The target was the antirestriction protein of Xylella fastidiosa.

Target sequence: MNTPKNPITVSEVPEGDLGFMLTQLREDLIIRSESVICIWMRRLCKHYSGALWHYYRLSNGGFYMAPDLDELLEIQVDGNGFNGKMSADAAGIVATLFGLNHLVTEVAERDAVEVLIKRHELLYEFAIGHPEATAIFDAID

Starting nanobody (VHH), numbered sequentially along the chain: QLQLVESGGGLVQAGGSMRLSCAASRNTFNYELGWHRQAPGKQRELVAKIFYLSPDYADSVKGRFTISRDNTKNTVYLQMNSLKVEDTAVYYCAADMPRRELTYWGQGTQVTVSS

Modelled complex:
Amino acid sequence: MNTPKNPITVSEVPEGDLGFMLTQLREDLIIRSESVICIWMRRLCKHYSGALWHYYRLSNGGFYMAPDLDELLEIQVDGNGFNGKMSADAAGIVATLFGLNHLVTEVAERDAVEVLIKRHELLYEFAIGHPEATAIFDAID
Amino acid sequence: QLQLVESGGGLVQAGGSMRLSCAASRNTFNYELGWHRQAPGKQRELVAKIFYLSPDYADSVKGRFTISRDNTKNTVYLQMNSLKVEDTAVYYCAADMPRRELTYWGQGTQVTVSS
């Protein structure tokens, strides 16, 4: 089992907690990350037509975003041929992983890149123990 | 399919150095990357691996070998210094991730260390 010895817990960030993302990323990257993650969701989910998004904090210090949808989303990944259905929660994790990877390629400053890499690693570790881990890892393969 | 292609192997005298490269067909950021080797008549063994920014090495190569990655070139490297005859093997590049039971392997590159 590749699951961490101490389980990573998740909780929704309340809408009133406007400072949460400043604990995660430099301010200018917060806005960019929201844009990039949303772009990735539209790319991954052909029939996605928008939704309210929530932030989720992880007990290991990481985060992800996911849309507030109750139905399974059909995810298609052009690069590896993945095509499958997953919860909006899992799809959000996938979109956040793709988005953070994308941002790593855009940022020149070493310190900011290292923060992005760390956030990606922390989310990756959470995803290992997720109920839909197989689908998540198939999607990002 | 992720494709891995090794290069840089060949013949080298003991005490020498060699750098192996492994080019991937697409972005490798999501993988644990590694080098394994197999000498004639022996089982394939892990030499070095790197996960995000954290390398890890087999005891037999610590201090002599260095693994590194260049995510912009989708390439992982193995710098081999102070080579010994016992380092003679076919060296394979590998990429792996959790919850995927299949490791991607290259076809290997021969390293021969002569005395």
């Amino acid at each position: 089992m590749n699951t961490p010895k101490n389980p990573i817990t998740v909780s929704e960030v309340p809408e009133g907690d406007l400072g949460f993302m400043l604990t995660q990323l430099r301010e200018d990257l917060i806005i960019r990350s929201e844009s990039v993650i949303c772009i990735w969701m539209r790319r991954l989910c052909k029939h996605y037509s928008g939704a309210l998004w929530h932030y989720y904090r992880l007990s290991n210090g990481g985060f992800y975003m996911a849309p507030d949808l109750d139905e399974l989303l059909e995810i298609q990944v052009d690069g590896n041929g993945f095509n499958g259905k997953m919860s909006a929660d899992a799809a959000g994790i996938v979109a956040t992983l793709f988005g953070l990877n994308h941002l790593v390629t855009e940022v020149a400053e070493r310190d900011a890149v290292e923060v992005l890499i760390k956030r990606h690693e922390l989310l990756y570790e959470f995803a290992i123990g997720h109920p839909e881990a197989t689908a998540i890892f198939d999607a990002i393969d | 399919q992720l494709q891995l292609v090794e290069s840089g192997g060949g013949l080298v005298q003991a005490g020498g150095s060699m750098r192996l490269s492994c080019a991937a067909s697409r972005n490798t950021f999501n993988y644990e990357l590694g080098w394994h080797r197999q000498a004639p008549g022996k089982q394939r063994e892990l030499v070095a691996k790197i996960f995000y920014l954290s390398p890890d090495y087999a005891d037999s190569v610590k201090g002599r070998f260095t693994i590194s990655r260049d995510n912009t070139k989708n390439t992982v490297y193995l710098q081999m210094n102070s080579l010994k005859v016992e380092d003679t093997a076919v060296y394979y590049c590998a990429a792996d991730m959790p919850r995927r039971e299949l490791t991607y392997w290259g076809q290997g590159t021969q390293v021969t260390v002569s005395s």

All structures and effects on binding described here were predicted by computation, and none was measured in a laboratory.

The first variant combined R99Y and R100K in CDR3 and scored above the starting design. The binder's Arg99 had hydrogen-bonded to the backbone of target Ile128 and rested against Ala133 and Phe137. Tyr99 laid its ring against all three and against Thr134, hydrogen-bonding to that threonine's side chain and backbone. Lys100 kept the arginine's salt bridges to target Asp138 and Asp141 and also touched Phe137, while binder Pro98 lost contact with Ile128 and Phe137. An aromatic ring may suit this largely nonpolar patch, but the gain could not be assigned to either change. Both entered the working design.

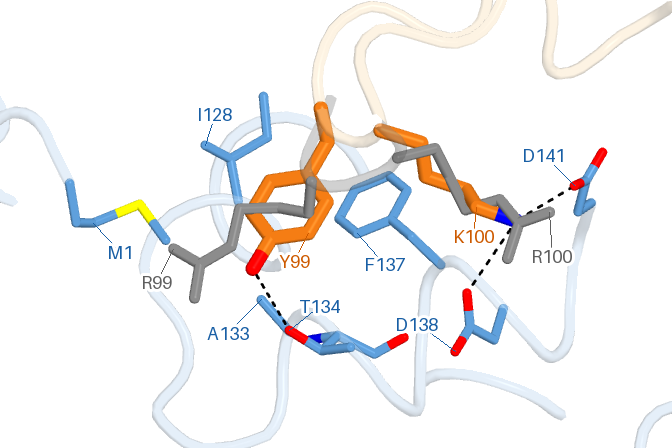
R99Y and R100K are shown near target Ile128, Thr134, Phe137, Asp138 and Asp141, with old side chains in gray, new ones in orange and target residues in blue. Dashes in these pictures mark polar contacts in a single prediction; the text goes by what most predictions agree on, which may be fewer bonds.

N30V, in CDR1, was predicted to be beneficial. The binder's Asn30 had hydrogen-bonded to target His120 and the backbone of Ile140. Valine gave up those bonds but kept the contact with Ile140 and its own backbone hydrogen bond to target Tyr124. Elsewhere, binder Met97 and Tyr99 drew away from target Ile140 and Ile128, respectively. The lost contacts did not explain a gain, though a compact hydrophobic side chain may be easier to bury beside isoleucine than an amide. Val30 was carried forward.

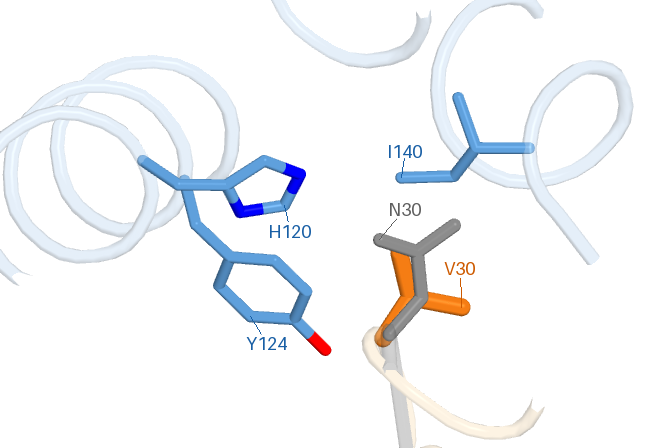
N30V is shown with target His120, Tyr124 and Ile140.

The CDR3 change M97F scored below the working design. Phenylalanine touched target Phe137 and Asp141, as methionine had, and the losses fell on other binder residues. Val30 lost its backbone bond to target Tyr124, Tyr31 its packing against target Asp141, and Lys100 its contact with target Phe137. The rigid ring may have displaced neighbours that the flexible methionine accommodated. Met97 stayed.

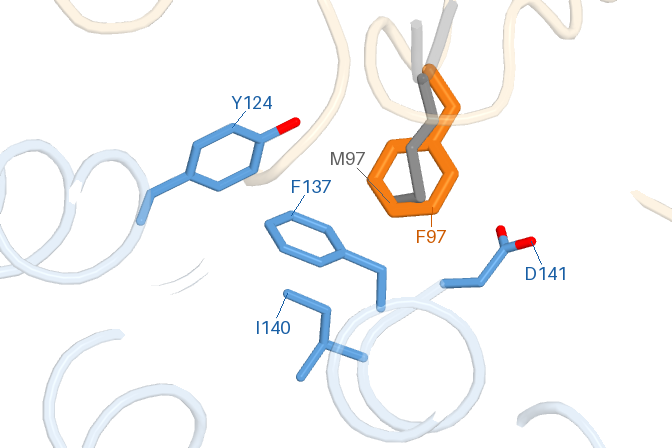
M97F is shown with target Tyr124, Phe137, Ile140 and Asp141.

With V30Y, the design was far inferior by the score. Tyrosine still met target Ile140 and reached Asn101 and His120 as well, and binder Met97 and Tyr99 regained their contacts with target Ile140 and Ile128. However, the backbone hydrogen bond to target Tyr124 disappeared. The ring was probably too large to fit without moving the CDR1 backbone, a cost the added contacts did not offset. Valine was retained.

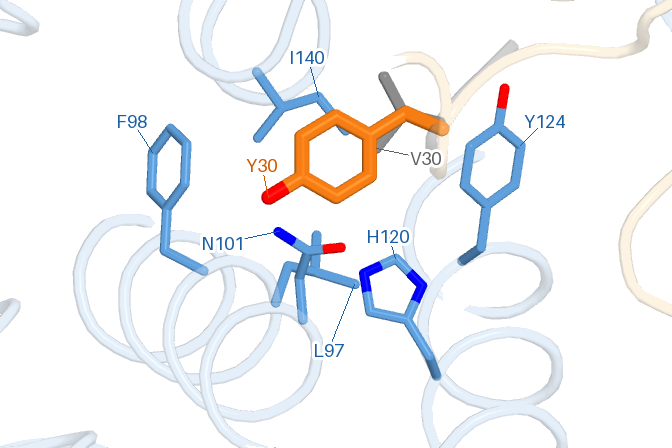
V30Y is shown among target Leu97, Phe98, Asn101, His120, Tyr124 and Ile140.

Y52D, in CDR2, was predicted to be strongly deleterious. The binder's Tyr52 had lain along a target helix, against Ile117, His120, Glu121 and Tyr124, and hydrogen-bonded to His120. The aspartate variant could not be placed reliably on the target, so its contacts were unknown. Removing a broad ring and bringing a negative charge near Glu121 were both plausible causes, and the change was dropped.

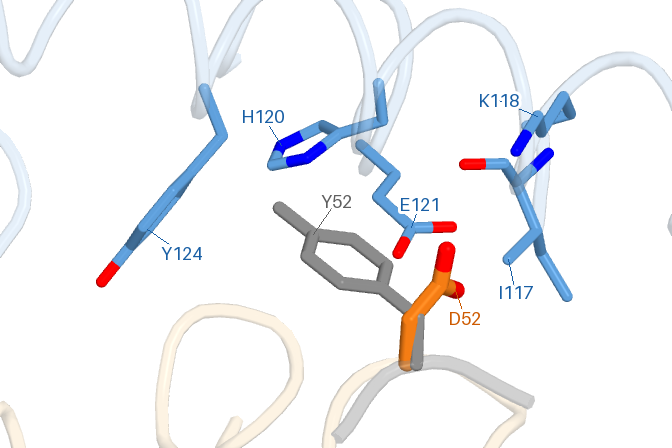
Y52D is overlaid on the earlier design's pose beside target Ile117, His120, Glu121 and Tyr124.

A variant pairing F29L in CDR1 with F51R in CDR2 was superior to the working design by the score. Leu29 kept the phenylalanine's contacts with target Asn101 and His120 but no longer reached Ile117. Where Phe51 had leaned on target Tyr124, Arg51 formed salt bridges with Glu121 and Glu125, an acidic pair one helical turn apart. The binder's framework residue Asn71 also came against target Val104. Charge pairing was a reasonable explanation, although neither change was tested alone. Both were adopted.

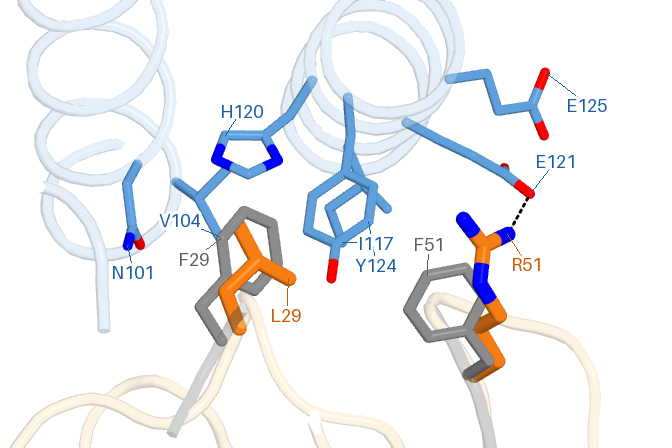
F29L and F51R are shown with target Asn101, Ile117, His120, Glu121, Tyr124 and Glu125.

Y52R scored far below this new working design. Arginine still lay against target Ile117, Glu121 and Tyr124, but lost both the packing and the hydrogen bond with His120. Binder Arg51 also lost its salt bridge to target Glu125, and Lys100 its packing against target Asp138. Despite the acids nearby, this position seemed to need tyrosine's shape and hydroxyl more than a second positive charge, and Tyr52 remained.

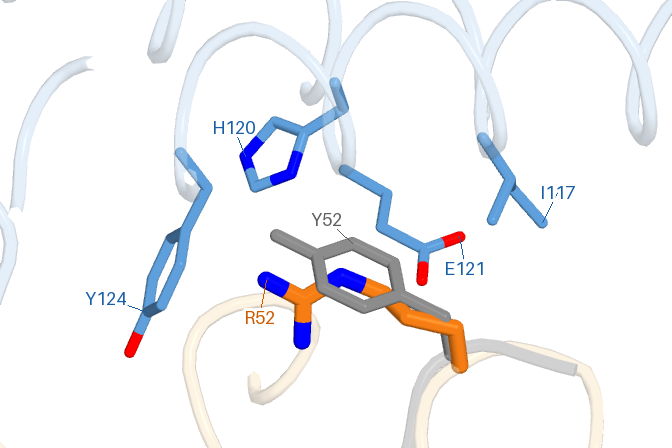
Y52R is shown against target Ile117, His120, Glu121 and Tyr124.

Together, R51I and the CDR3 change Y104V were predicted to be highly deleterious. The binder's Arg51 had paired with target Glu121 and Glu125, and its Tyr104 had hydrogen-bonded to target Asp141. No dependable model of the new complex emerged. Neither hydrocarbon side chain could supply those polar interactions, but their shares in the decline could not be separated. Neither was kept.

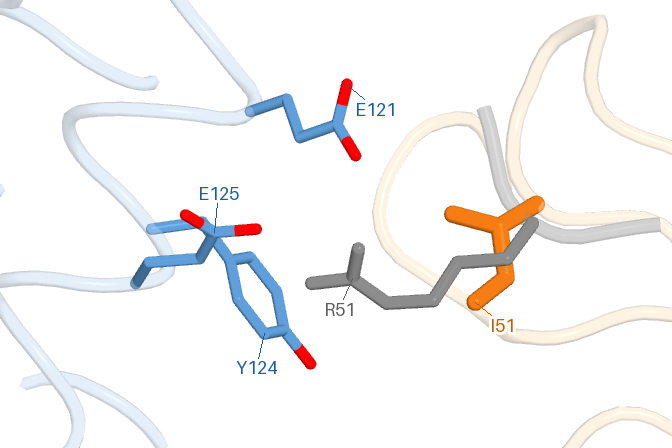
R51I is superimposed on the earlier design's pose near target Glu121, Tyr124 and Glu125.

The variant carrying Y52F and Y99E was inferior by the score. Phe52 preserved the contacts with target Ile117, Glu121 and Tyr124 but, lacking the hydroxyl, lost His120. Glu99 left target Ala133 and Thr134, stayed on Phe137, and met Ile128 and Tyr124, hydrogen-bonding to the latter. Binder Leu29 gained contact with target Ile117, while Arg51 lost both salt bridges. Any of these losses might have mattered, and the working design kept both tyrosines.

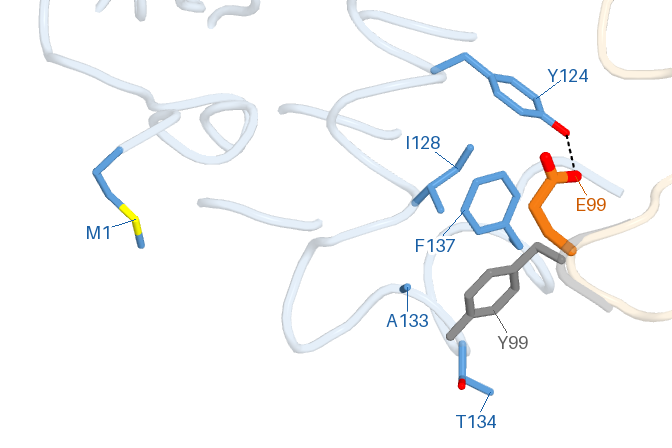
Y99E is shown with target Tyr124, Ile128, Ala133, Thr134 and Phe137.

In CDR1, Y31K scored far below the working design. The binder's Tyr31 had both rested against target Asp141 and hydrogen-bonded to it. Lysine could in principle pair with that acid, yet the variant's placement was too uncertain to interpret. With binder Arg26 and Lys100 already bridging to Asp141, another positive charge may have been a poor exchange for the ring. Tyr31 stayed.

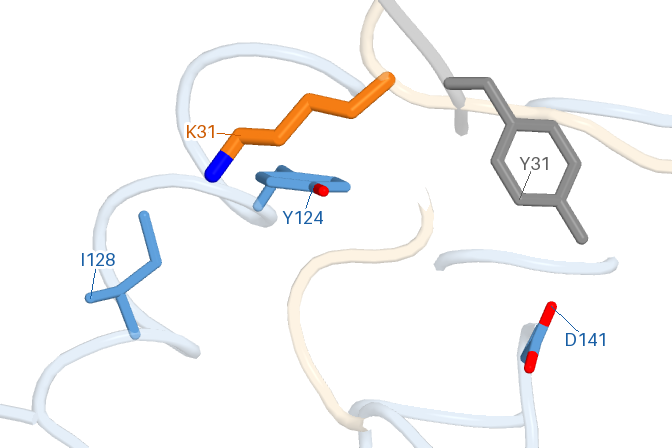
Y31K is laid onto the earlier design's pose with target Tyr124, Ile128 and Asp141.

A large deleterious effect was predicted for R26G, also in CDR1. Arg26 had held the target's C-terminal Asp141 through a salt bridge and a hydrogen bond to its backbone. Glycine made no lasting contact, and the binder shifted. Its Asn27 and Leu29 lost their hold on target Asn101, and Val30 its bond to target Tyr124. The arginine, which was retained, appeared to anchor the loop, though glycine's flexibility may also have contributed.

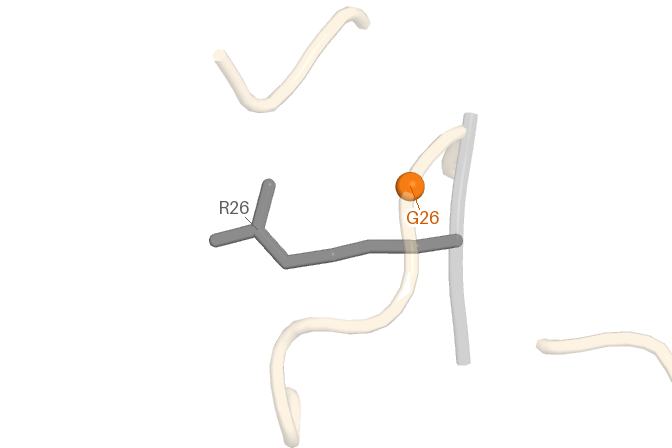
R26G is shown with the old binder laid onto the new pose.

L29D was markedly inferior by the score. Leucine had nestled against target Asn101 and His120, whereas aspartate touched only Asn101. The binder moved, and its Asn71 and Lys100 lost their packing against target Val104 and Asp138, respectively. A short, charged side chain was probably ill suited to a site that had accommodated leucine and phenylalanine. The change was discarded.

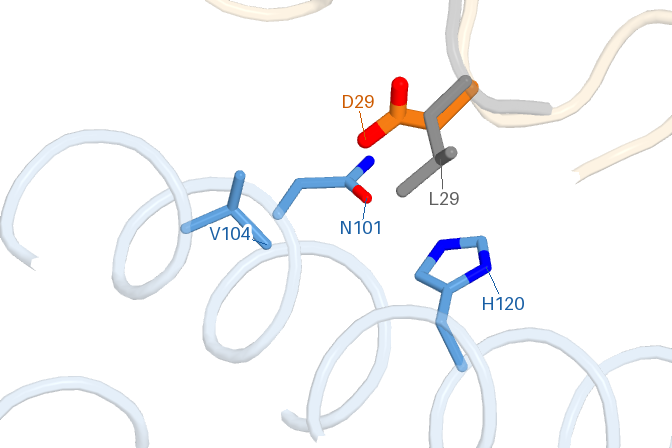
L29D is shown beside target Asn101, Val104 and His120.

Combining Y31L with Y104V gave a variant that scored far below the working design. Both binder tyrosines had hydrogen-bonded to target Asp141, and neither replacement engaged the target consistently. Binder Val30 lost its bond to target Tyr124 and its contact with Ile140, and Tyr52 came away from Tyr124, although Leu29 gained target Ile117. This suggested that the bonds around Asp141 supported the wider interface, without showing which tyrosine mattered more. Both were preserved.

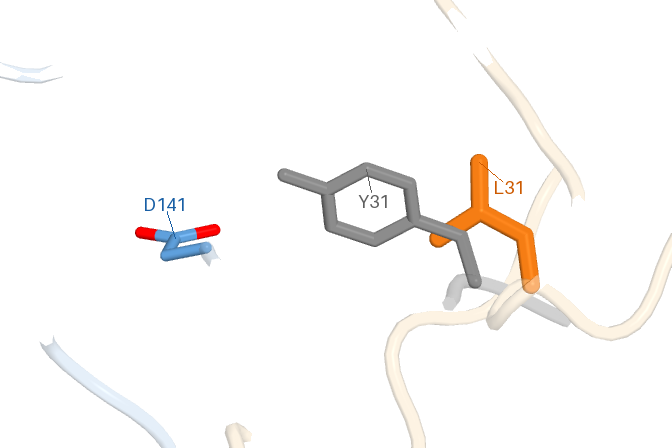
Y31L is shown next to target Asp141.

The pair L29F and K100S was predicted to be strongly deleterious. The restored Phe29 touched target Ile117 again, along with Asn101 and His120. Ser100 had no stable contact, forfeiting lysine's salt bridges to target Asp138 and Asp141 and its packing against Phe137. As the binder shifted, its Arg51, Leu53 and Asn71 lost their interactions with target Glu121, Glu114 and Val104, respectively. The missing charge was a likely cause, but a cost from phenylalanine could not be excluded. Neither change was adopted.

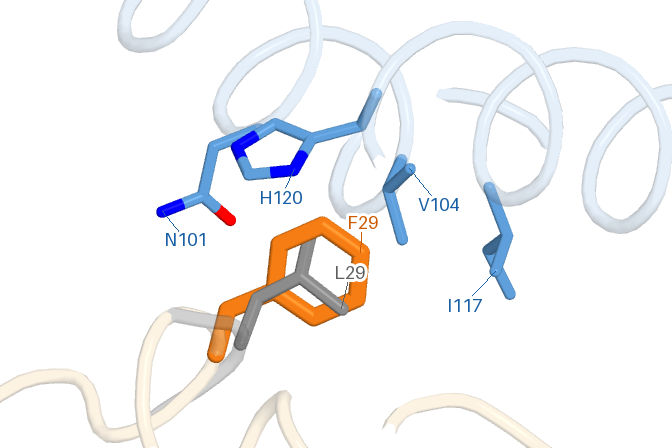
L29F is shown with target Asn101, Val104, Ile117 and His120.

Y99P was predicted to be about neutral. Proline gave up tyrosine's hydrogen bonds to target Thr134 and its packing there and on Ala133, and sat against Tyr124, Ile128 and Phe137. One set of contacts apparently substituted for the other, suggesting that the Thr134 bonds were dispensable. The working design kept Tyr99.

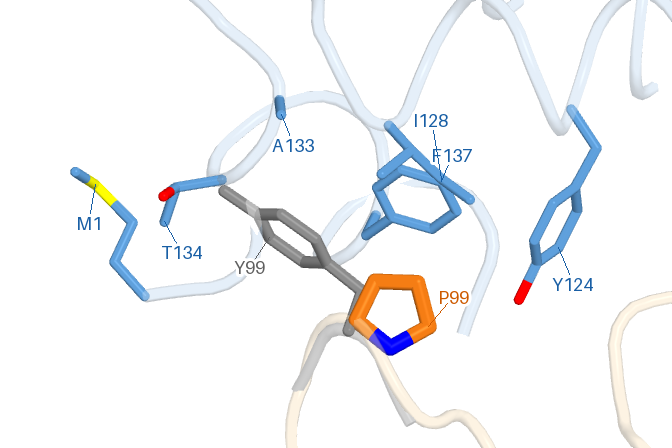
Y99P is shown among target Tyr124, Ile128, Ala133, Thr134 and Phe137.

The best design overall carried F29L, N30V, F51R, R99Y and R100K. It scored far above the starting nanobody, and its interface was predicted with confidence.

Final sequence: QLQLVESGGGLVQAGGSMRLSCAASRNTLVYELGWHRQAPGKQRELVAKIRYLSPDYADSVKGRFTISRDNTKNTVYLQMNSLKVEDTAVYYCAADMPYKELTYWGQGTQVTVSS

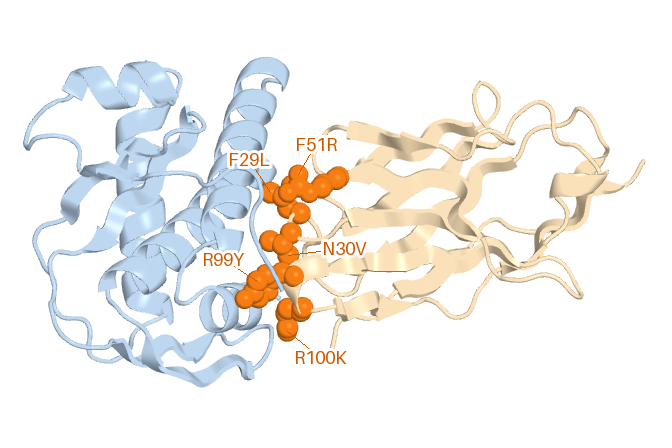
The whole final complex is shown with the target in pale blue, the binder in pale orange and the side chains that differ from the start as orange spheres.

The predictions favored a binder that surrounded the target's acidic C-terminus. Binder Arg26 and Lys100 supplied positive charges for target Asp141, with Lys100 also reaching Asp138, while binder Tyr31 and Tyr104 supplied hydrogen bonds. Single changes supported Arg26 and Tyr31, whereas the evidence for Lys100 and Tyr104 came only from paired changes.

Along the target helix bearing His120 and Tyr124, the predictions favored tyrosine at binder position 52 and, again from paired changes, arginine at 51 facing target Glu121 and Glu125. Elsewhere on the binder they favored a hydrophobic residue such as leucine at 29, a small nonpolar one at 30 and flexible methionine at 97. Position 99 accepted either tyrosine or proline against target Phe137. They argued against aspartate at 29 or 52, bulky rings at 30 or 97, stripping away the partners of Asp141, and trading Tyr31 or Tyr52 for a positive charge merely because an acid lay nearby.